The target was dihydropteroate synthase from Pseudomonadota, with the sequence: MPDDKPTKRPITGPAPRWAGFVLDRPHVMGILNVTADSFSDAGCYLTAEAAVEAGRAMAGAGADIIDVGGESTRPGASETPPAIEQARVIPVIRALAETGCVVSVDTRHAATMAAALDAGARIVNDVSGLAHDPASAPLVAARGCPVVLMHMRGTPATMASLARYADVVSEVASELSGLVAAALAAGIRRELIVLDPGFGFAKNPAQSVALLRDLPRLRALGFPLLAGLSRKGVIGALSGEREPAQRTPGSLAAGLWAVANGASILRVHDVAETVQALRVWHAIETAL

The starting minibinder had the sequence: SKEQQRQLLREIAKLLQRLEELREQEAEDPTDEVREAIEETKEAIKEVKRLYLKVKKEDEENDN

Modelled complex:
């Protein structure tokens, strides 16, 4: 057996800088979905006020970034018109940014990216890797903003039928490299890019486990990784817990694995619990 | 109080997040239990919204 113990991080140089952070510790991105507005009949602004309070609470609990989205990306979800998406997220983004929060916009629509950046968002988080809207990559390049490029095949509406791989780790790595190449060709600077393997996006649970197990191969692409595992179907499949809200323990376990194996950012629902777990983990790792 | 208002807004946000999670669960495994949980969550959202508006109105009247 090789005596080079599996390293938790293949990178030994100085920690990368991204979005105003030094990525020398795991960073926490809190998930803030403003997608239930279609249910809210008369109280759209109450939904926005509630979202702002939740975002402030996440920041107070230690989230480094608040990721605001107004379009569901669940399997089978239809595309939200950009005007509706903007009505949901822009007031929330503006309010959170004005309080000093670092805000990410979760969108695949260039018009929403532009409006969110104008409202004070710092980061674009695009599940399509800037592939959905042809105006997105030029916009991000022109604005010089940090971006997260996620791997997916197809769209949320079609992706389940596309989860067919001969070697999921090699193919996701290759397809992420393609997204990087397109972003660089559009003029997006290399240091602005974080990659996301897209757990559960066009991947079944076994394929997600393979990616998670071999996360260092994705980190070897030379970009920081964002891991979004919180409450996802893979956690349910591994733990037997069918209720997403009860998946916090499994989500923490998978998140710590991801951090130990190259993830720099965790995208989570349970901010306080994740921050606590990361503090304990970090203290153990750095003990003398 | 403003602290009561903030607490009620946080509860609304928590219930909205739960509703989204239940809709995801329904999309993958539609059962009567999930549908019932969705309706209960909607009703809870309505109740907390009513309480929020009541507290907000009372605070505005007291703050003249």
């Amino acid at each position: 057996m090789p005596d080079d113990k599996p390293t938790k991080r293949p990178i030994t140089g100085p920690a990368p800088r991204w979005a105003g952070f030094v990525l020398d510790r795991p960073h926490v991105m809190g998930i803030l979905n403003v997608t239930a507005d279609s249910f809210s009949d008369a109280g759209c602004y109450l939904t926005a006020e509630a979202a702002v309070e939740a975002g402030r609470a996440m920041a107070g609990a230690g989230a480094d970034i608040i990721d605001v989205g107004g379009e569901s990306t669940r399997p089978g979800a239809s595309e939200t018109p950009p005007a509706i998406e903007q009505a949901r997220v822009i007031p929330v983004i503006r309010a959170l940014a004005e309080t000093g929060c670092v805000v990410s916009v979760d969108t695949r629509h260039a018009a929403t990216m532009a409006a969110a950046l104008d409202a004070g968002a710092r980061i674009v988080n695009d599940v399509s890797g800037l592939a959905h809207d042809p105006a997105s990559a030029p916009l991000v390049a022109a604005r010089g903003c940090p971006v997260v490029l996620m791997h997916m095949r197809g769209t949320p509406a079609t992706m389940a039928s596309l989860a067919r791989y001969a070697d999921v780790v090699s193919e996701v790595a290759s397809e992420l490299s393609g997204l990087v190449a397109a972003a660089l060709a559009a003029g997006i600077r290399r240091e602005l890019i974080v990659l996301d393997p897209g757990f559960g996006f066009a991947k079944n649970p076994a394929q997600s486990v393979a990616l998670l197990r071999d996360l260092p191969r994705l980190r070897a692409l030379g970009f920081p990784l964002l891991a979004g595992l919180s409450r996802k179907g893979v956690i349910g499949a591994l733990s037997g817990e069918r209720e997403p809200a009860q998946r916090t323990p499994g989500s923490l376990a998978a998140g710590l694995w991801a951090v130990a194996n190259g993830a720099s950012i965790l995208r989570v629902h349970d901010v306080a619990e994740t921050v606590q777990a990361l503090r304990v983990w970090h203290a153990i790792e750095t003990a003398l | 109080s403003k602290e009561q208002q903030r607490q009620l807004l946080r509860e609304i946000a928590k219930l909205l997040q739960r509703l989204e999670e239940l809709r995801e669960q329904e999309a993958e495994d539609p059962t009567d239990e999930v549908r019932e949980a969705i309706e209960e969550t909607k009703e809870a959202i309505k109740e907390v919204k009513r309480l929020y508006l009541k507290v907000k109105k009372e605070d505005e009247e007291n703050d003249n």

Every structure and binding outcome described here was computed rather than measured.

In the first round, the binder change Y52D decreased predicted binding relative to the parent, meaning the best design at the time. Y52, on the binder's second helix, had rested against target L46 and hydrogen-bonded to target E49. The variant could not be placed on the target with confidence, so its contacts were uncertain. A short, acidic aspartate would probably cover the leucine poorly and repel the glutamate.

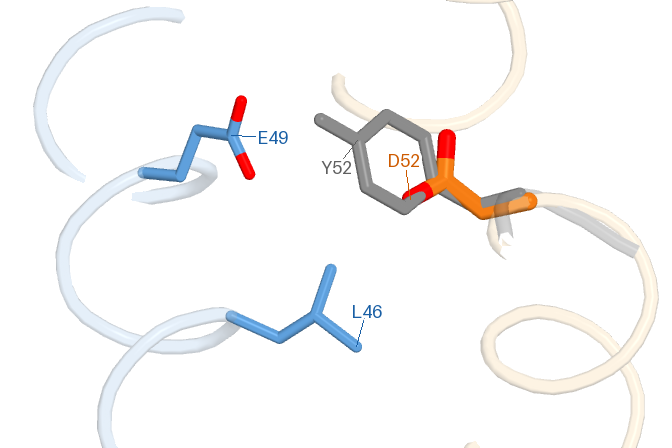
Y52D beside target L46 and E49, with the old side chain in gray, the new one in orange and target residues in blue. In every panel, a dashed line is a polar contact in that particular model; the text follows the consensus of the predictions, so the two can differ.

Once K42R was made, the modelled interaction was undermined. K42, also on the second helix, had lain against target F39, whereas the arginine found no stable partner. Binder I12 gained a contact with target L46, but this did not compensate. Since the charge was conserved, side-chain shape was the likelier cause.

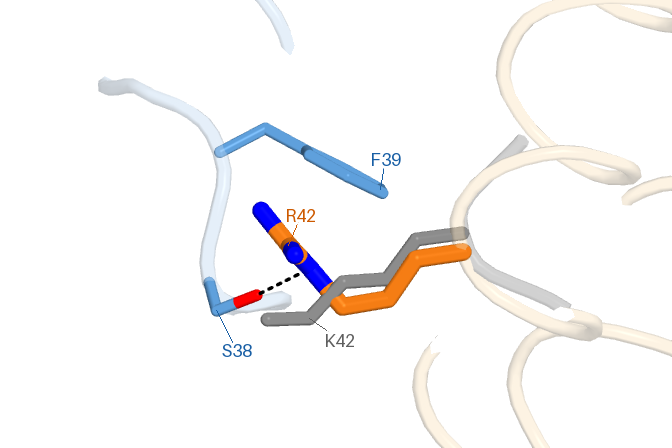
K42R near target S38 and F39.

The next round introduced A13K on the first helix, and predicted affinity worsened greatly. The alanine had sat directly against target A50, and no reliable binding arrangement emerged with lysine. A site that suited a methyl group presumably had no room for a long, charged side chain.

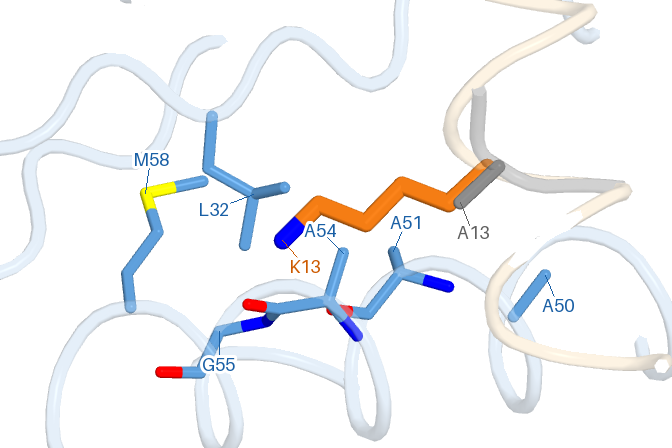
The A13K variant laid onto the parent's pose, with target A50, A51, A54 and nearby residues.

K56R probably left the binder holding the target about as tightly as before. On the second helix, K56 had only grazed target E49, while the arginine formed a salt bridge with it. The added pairing brought no evident benefit, and the starting design remained the parent.

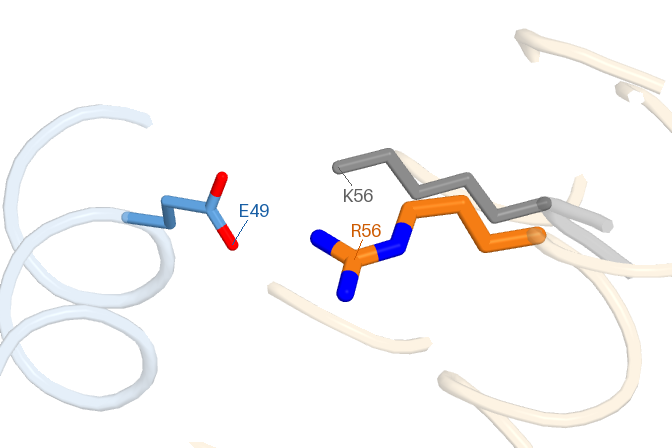
K56R beside target E49.

Compared with the parent, E21D was predicted to bind more strongly. On the first helix, E21 had contacted target R231 and P244 and formed a salt bridge with R231. The aspartate kept that bridge and lay against target A245. Nearby, binder Q25 met target E243, and binder R23 came against target R74 despite their like charges. Binder R18 lost its bridge to target E243, and binder E24 its packing against R74. The shorter acid may have let this part of the helix settle differently against the target's loops. The change was carried forward.

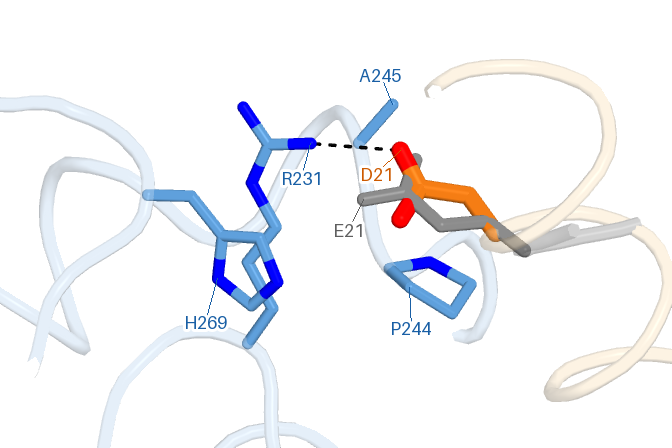
E21D among target R231, P244, A245 and H269.

E24Q increased predicted binding and was likewise kept. A turn further along the first helix, E24 had made only marginal contact with target R74 and R231. The glutamine hydrogen-bonded to the backbone of R231 and rested on target P244. An amide can donate hydrogen bonds as well as accept them, which may have helped it engage this loop.

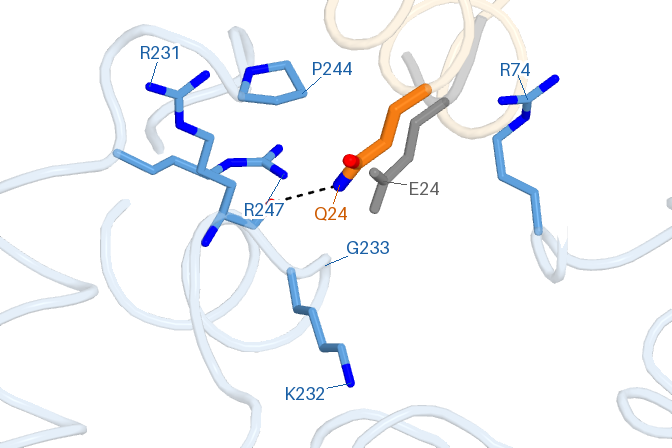
E24Q with target R74, R231, P244 and their neighbours.

With D21W in place, the modelled interaction was severely undermined. The aspartate had touched target R231 and A245 and paired with the charge of R231, whereas the tryptophan contacted only target P244. Binder Q24 lost both its backbone hydrogen bond and its P244 contact, and binder Q25 parted from target E243. The bulky, neutral ring apparently displaced its neighbours as well as removing the salt bridge.

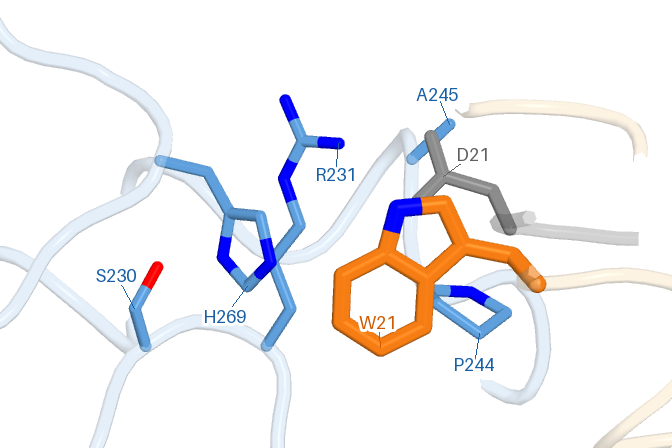
D21W among target S230, R231, P244, A245 and H269.

The following round tested D29N, and predicted affinity was roughly maintained. D29, in the loop between the binder's helices, had formed a salt bridge with target R242, which the asparagine scarcely reached. That bridge seemed to contribute little, as is common for charge pairs exposed to water. The parent was retained.

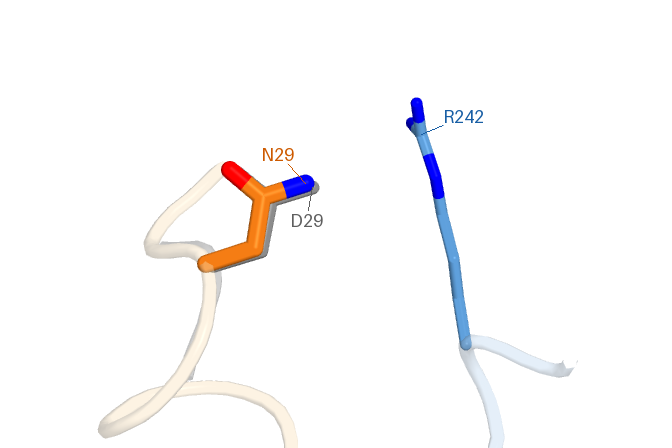
D29N beside target R242.

Q24D was expected to leave binding about as tight as the parent's. The hydrogen bond to the target's R231 backbone and the contact with its P244 gave way to a salt bridge with target R74, while binder E20 gained a contact with target N33. One set of interactions seemed to substitute for the other, suggesting that the earlier gain from glutamine was not simply due to removing a charge. Q24 stayed in the binder.

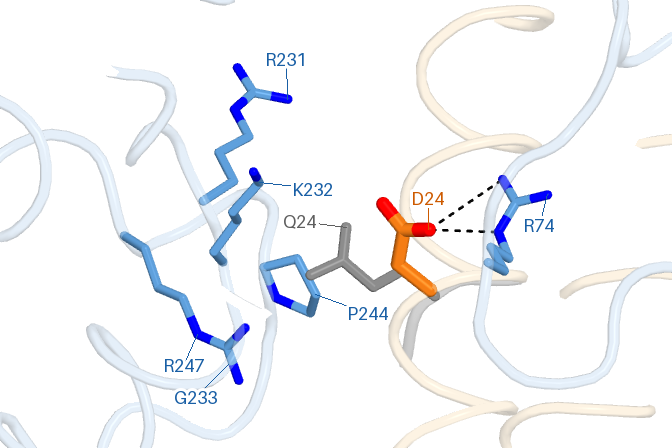
Q24D with target R74, R231, P244 and their neighbours.

Against the parent, L9V gave weaker predicted binding. Both side chains, on the first helix, touched target E49, A50 and E53, so the local partners did not explain the difference. Elsewhere, salt bridges were lost between binder E20 and target R74 and between binder K56 and target E49. The shorter, branched valine may have filled the site less well and shifted the binder.

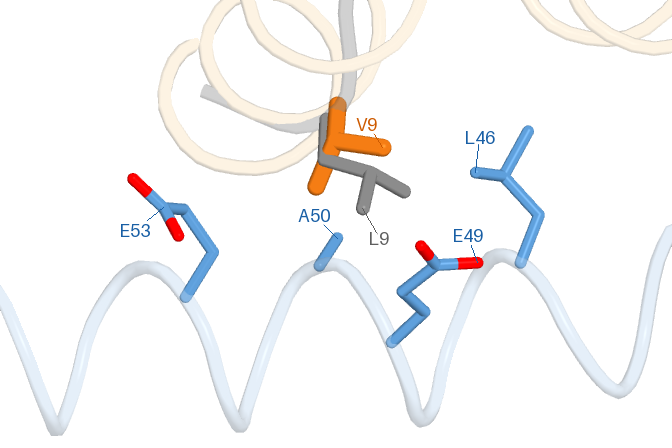
L9V against target L46, E49, A50 and E53.

E28Q produced a large decrease in predicted binding. At the end of the first helix, E28 had formed a salt bridge with target R247, whereas the glutamine merely brushed target P75. Binder D21 also lost its contact with target A245, and binder Q24 its hold on target R231 and P244. Because glutamate and glutamine are nearly the same size, the negative charge was probably what secured this end of the helix.

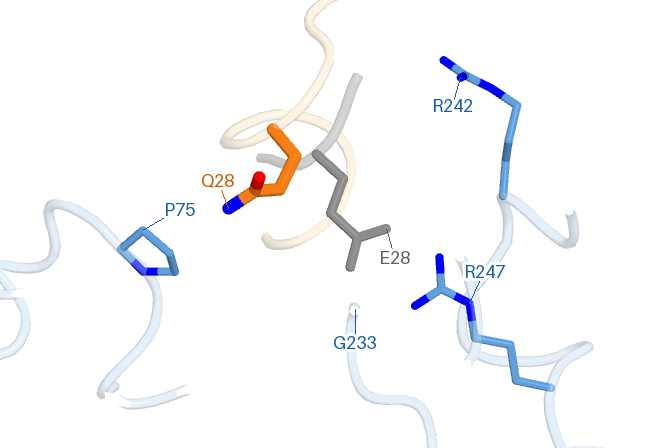
E28Q near target P75, G233, R242 and R247.

After R23A, the modelled interaction was essentially preserved. R23, on the first helix, had lain against target R74, which the alanine hardly touched. Lost packing may have been offset by relief from having two positive charges close together. The change was not adopted.

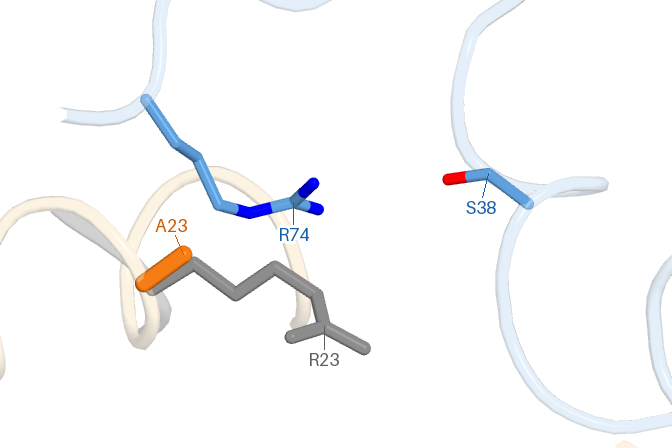
R23A near target S38 and R74.

D21E restored the starting residue at that position, and predicted affinity worsened sharply. The glutamate still formed a salt bridge with target R231 but lacked the aspartate's packing against R231 and A245. As with tryptophan, binder Q24 lost its contacts with target R231 and P244, and binder Q25 its contact with target E243. Charge alone therefore seemed insufficient, with one extra methylene enough to unsettle the neighbouring residues.

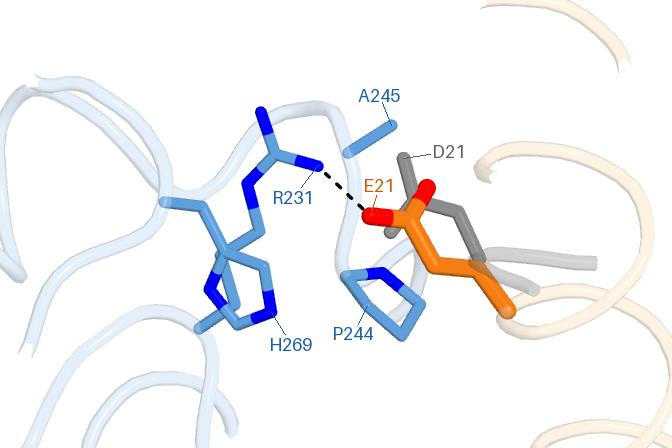
D21E among target R231, P244, A245 and H269.

Y52R was predicted to leave the binder holding the target more tightly. The arginine preserved the contact with target L46 and replaced the tyrosine's hydrogen bond to target E49 with a salt bridge. Binder K56 lost its own bridge to E49, while binder K49 gained a bridge to target D37 and a contact with target G43. A long side chain with a positive tip plausibly suited the adjacent leucine and glutamate, consistent with the poorer result for aspartate. This variant became the parent.

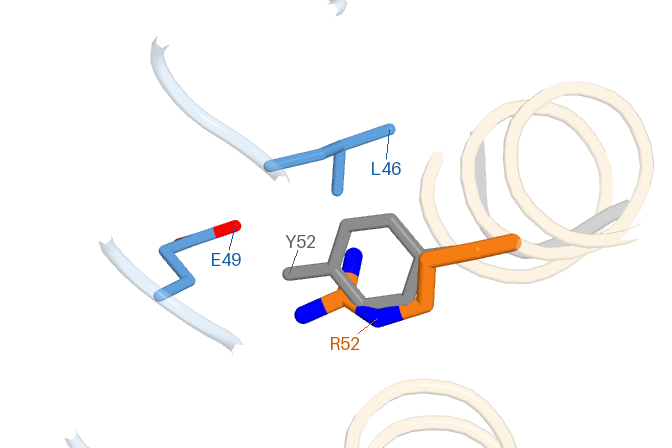
Y52R beside target L46 and E49.

Relative to this parent, R23F was about equivalent in predicted binding. The phenylalanine kept the contact with target R74 and removed the close approach of like charges, and binder L53 gained a contact with target Y45. With arginine, alanine and phenylalanine all faring similarly, the position appeared tolerant, and binder R23 was retained.

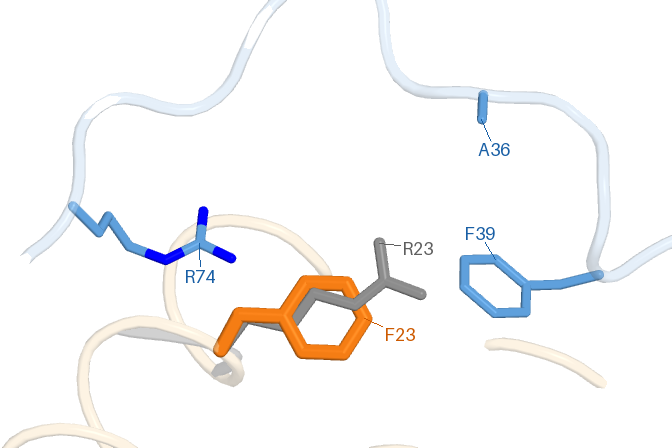
R23F near target A36, F39 and R74.

I12F caused a large decrease in predicted binding. On the first helix, I12 had rested against target A50, and the phenylalanine reached target L46 and T47 as well. However, binder L16 lost its contact with T47, and binder K49 lost its salt bridge to target D37 and its hydrogen bond to the backbone of target G43. The larger ring probably acted as a wedge, gaining contacts at its neighbours' expense.

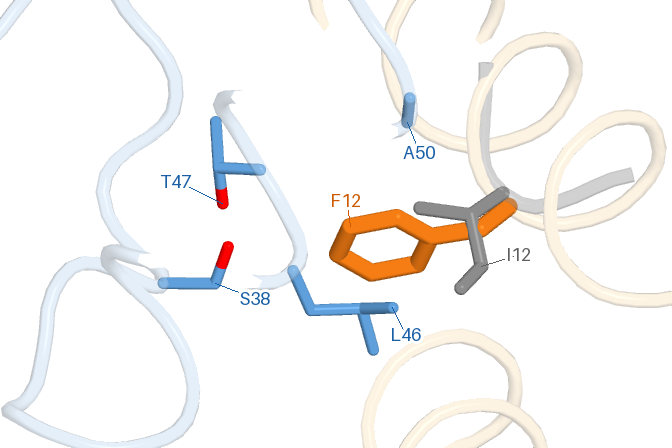
I12F among target S38, L46, T47 and A50.

Once K49T was made, the modelled interaction was weakened. From the second helix, the lysine had formed a salt bridge with target D37, hydrogen-bonded to target T47 and the G43 backbone, and lain against target G43 and L46. The threonine kept only the L46 contact, presumably lacking the reach and charge for the rest. A new bridge between binder R23 and target D37 did not make up the loss, and the parent was retained.

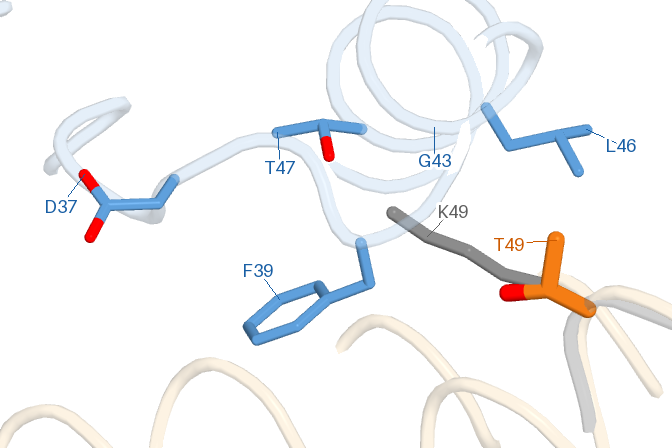
K49T among target D37, F39, G43, L46 and T47.

The best design overall thus carried E21D, E24Q and Y52R. It was predicted to bind far better than the starting design, and its interface was modelled with confidence.

Its sequence was: SKEQQRQLLREIAKLLQRLEDLRQQEAEDPTDEVREAIEETKEAIKEVKRLRLKVKKEDEENDN

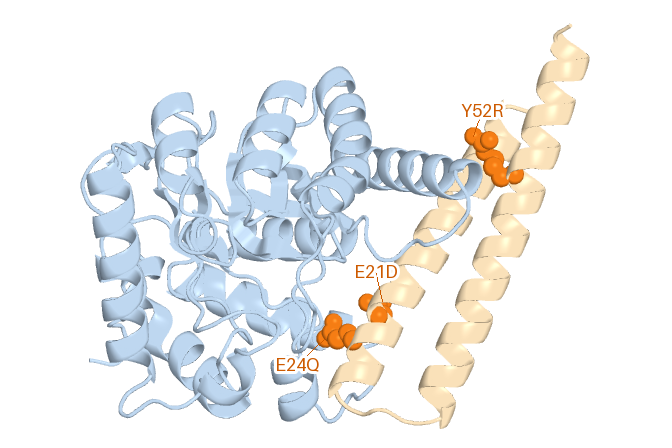
The whole final complex, with the target in pale blue, the binder in pale orange and side chains that differ from the start as orange spheres.

Taken together, the predictions favored a binder that engaged two regions of the target. Against the basic region around target R231 and R247, they favored acids on the binder's first helix: a short aspartate at position 21 for R231, and a glutamate at 28 for R247. Between them, binder position 24 was served about equally by a glutamine bonded to the R231 backbone or an aspartate paired with target R74.

Against the target's helical surface from L46 to E53, the predictions favored closely fitted nonpolar side chains, namely binder L9, I12 and A13. Beside these, the second helix did best with long, positive residues, binder K49 reaching target D37, G43 and T47, and binder R52 spanning target L46 and E49. Lysine was also preferred to arginine at binder position 42, whereas positions 23, 29 and 56 tolerated the changes tested.

The changes to avoid in the binder, according to these models, were added bulk at 12 or 13, a longer or aromatic residue at 21, loss of the charge at 28, and shorter side chains at 9 and 49 or a short acid at 52. An extra contact or salt bridge did not by itself improve predicted binding, and the largest losses tended to accompany changes that also disturbed neighbouring contacts.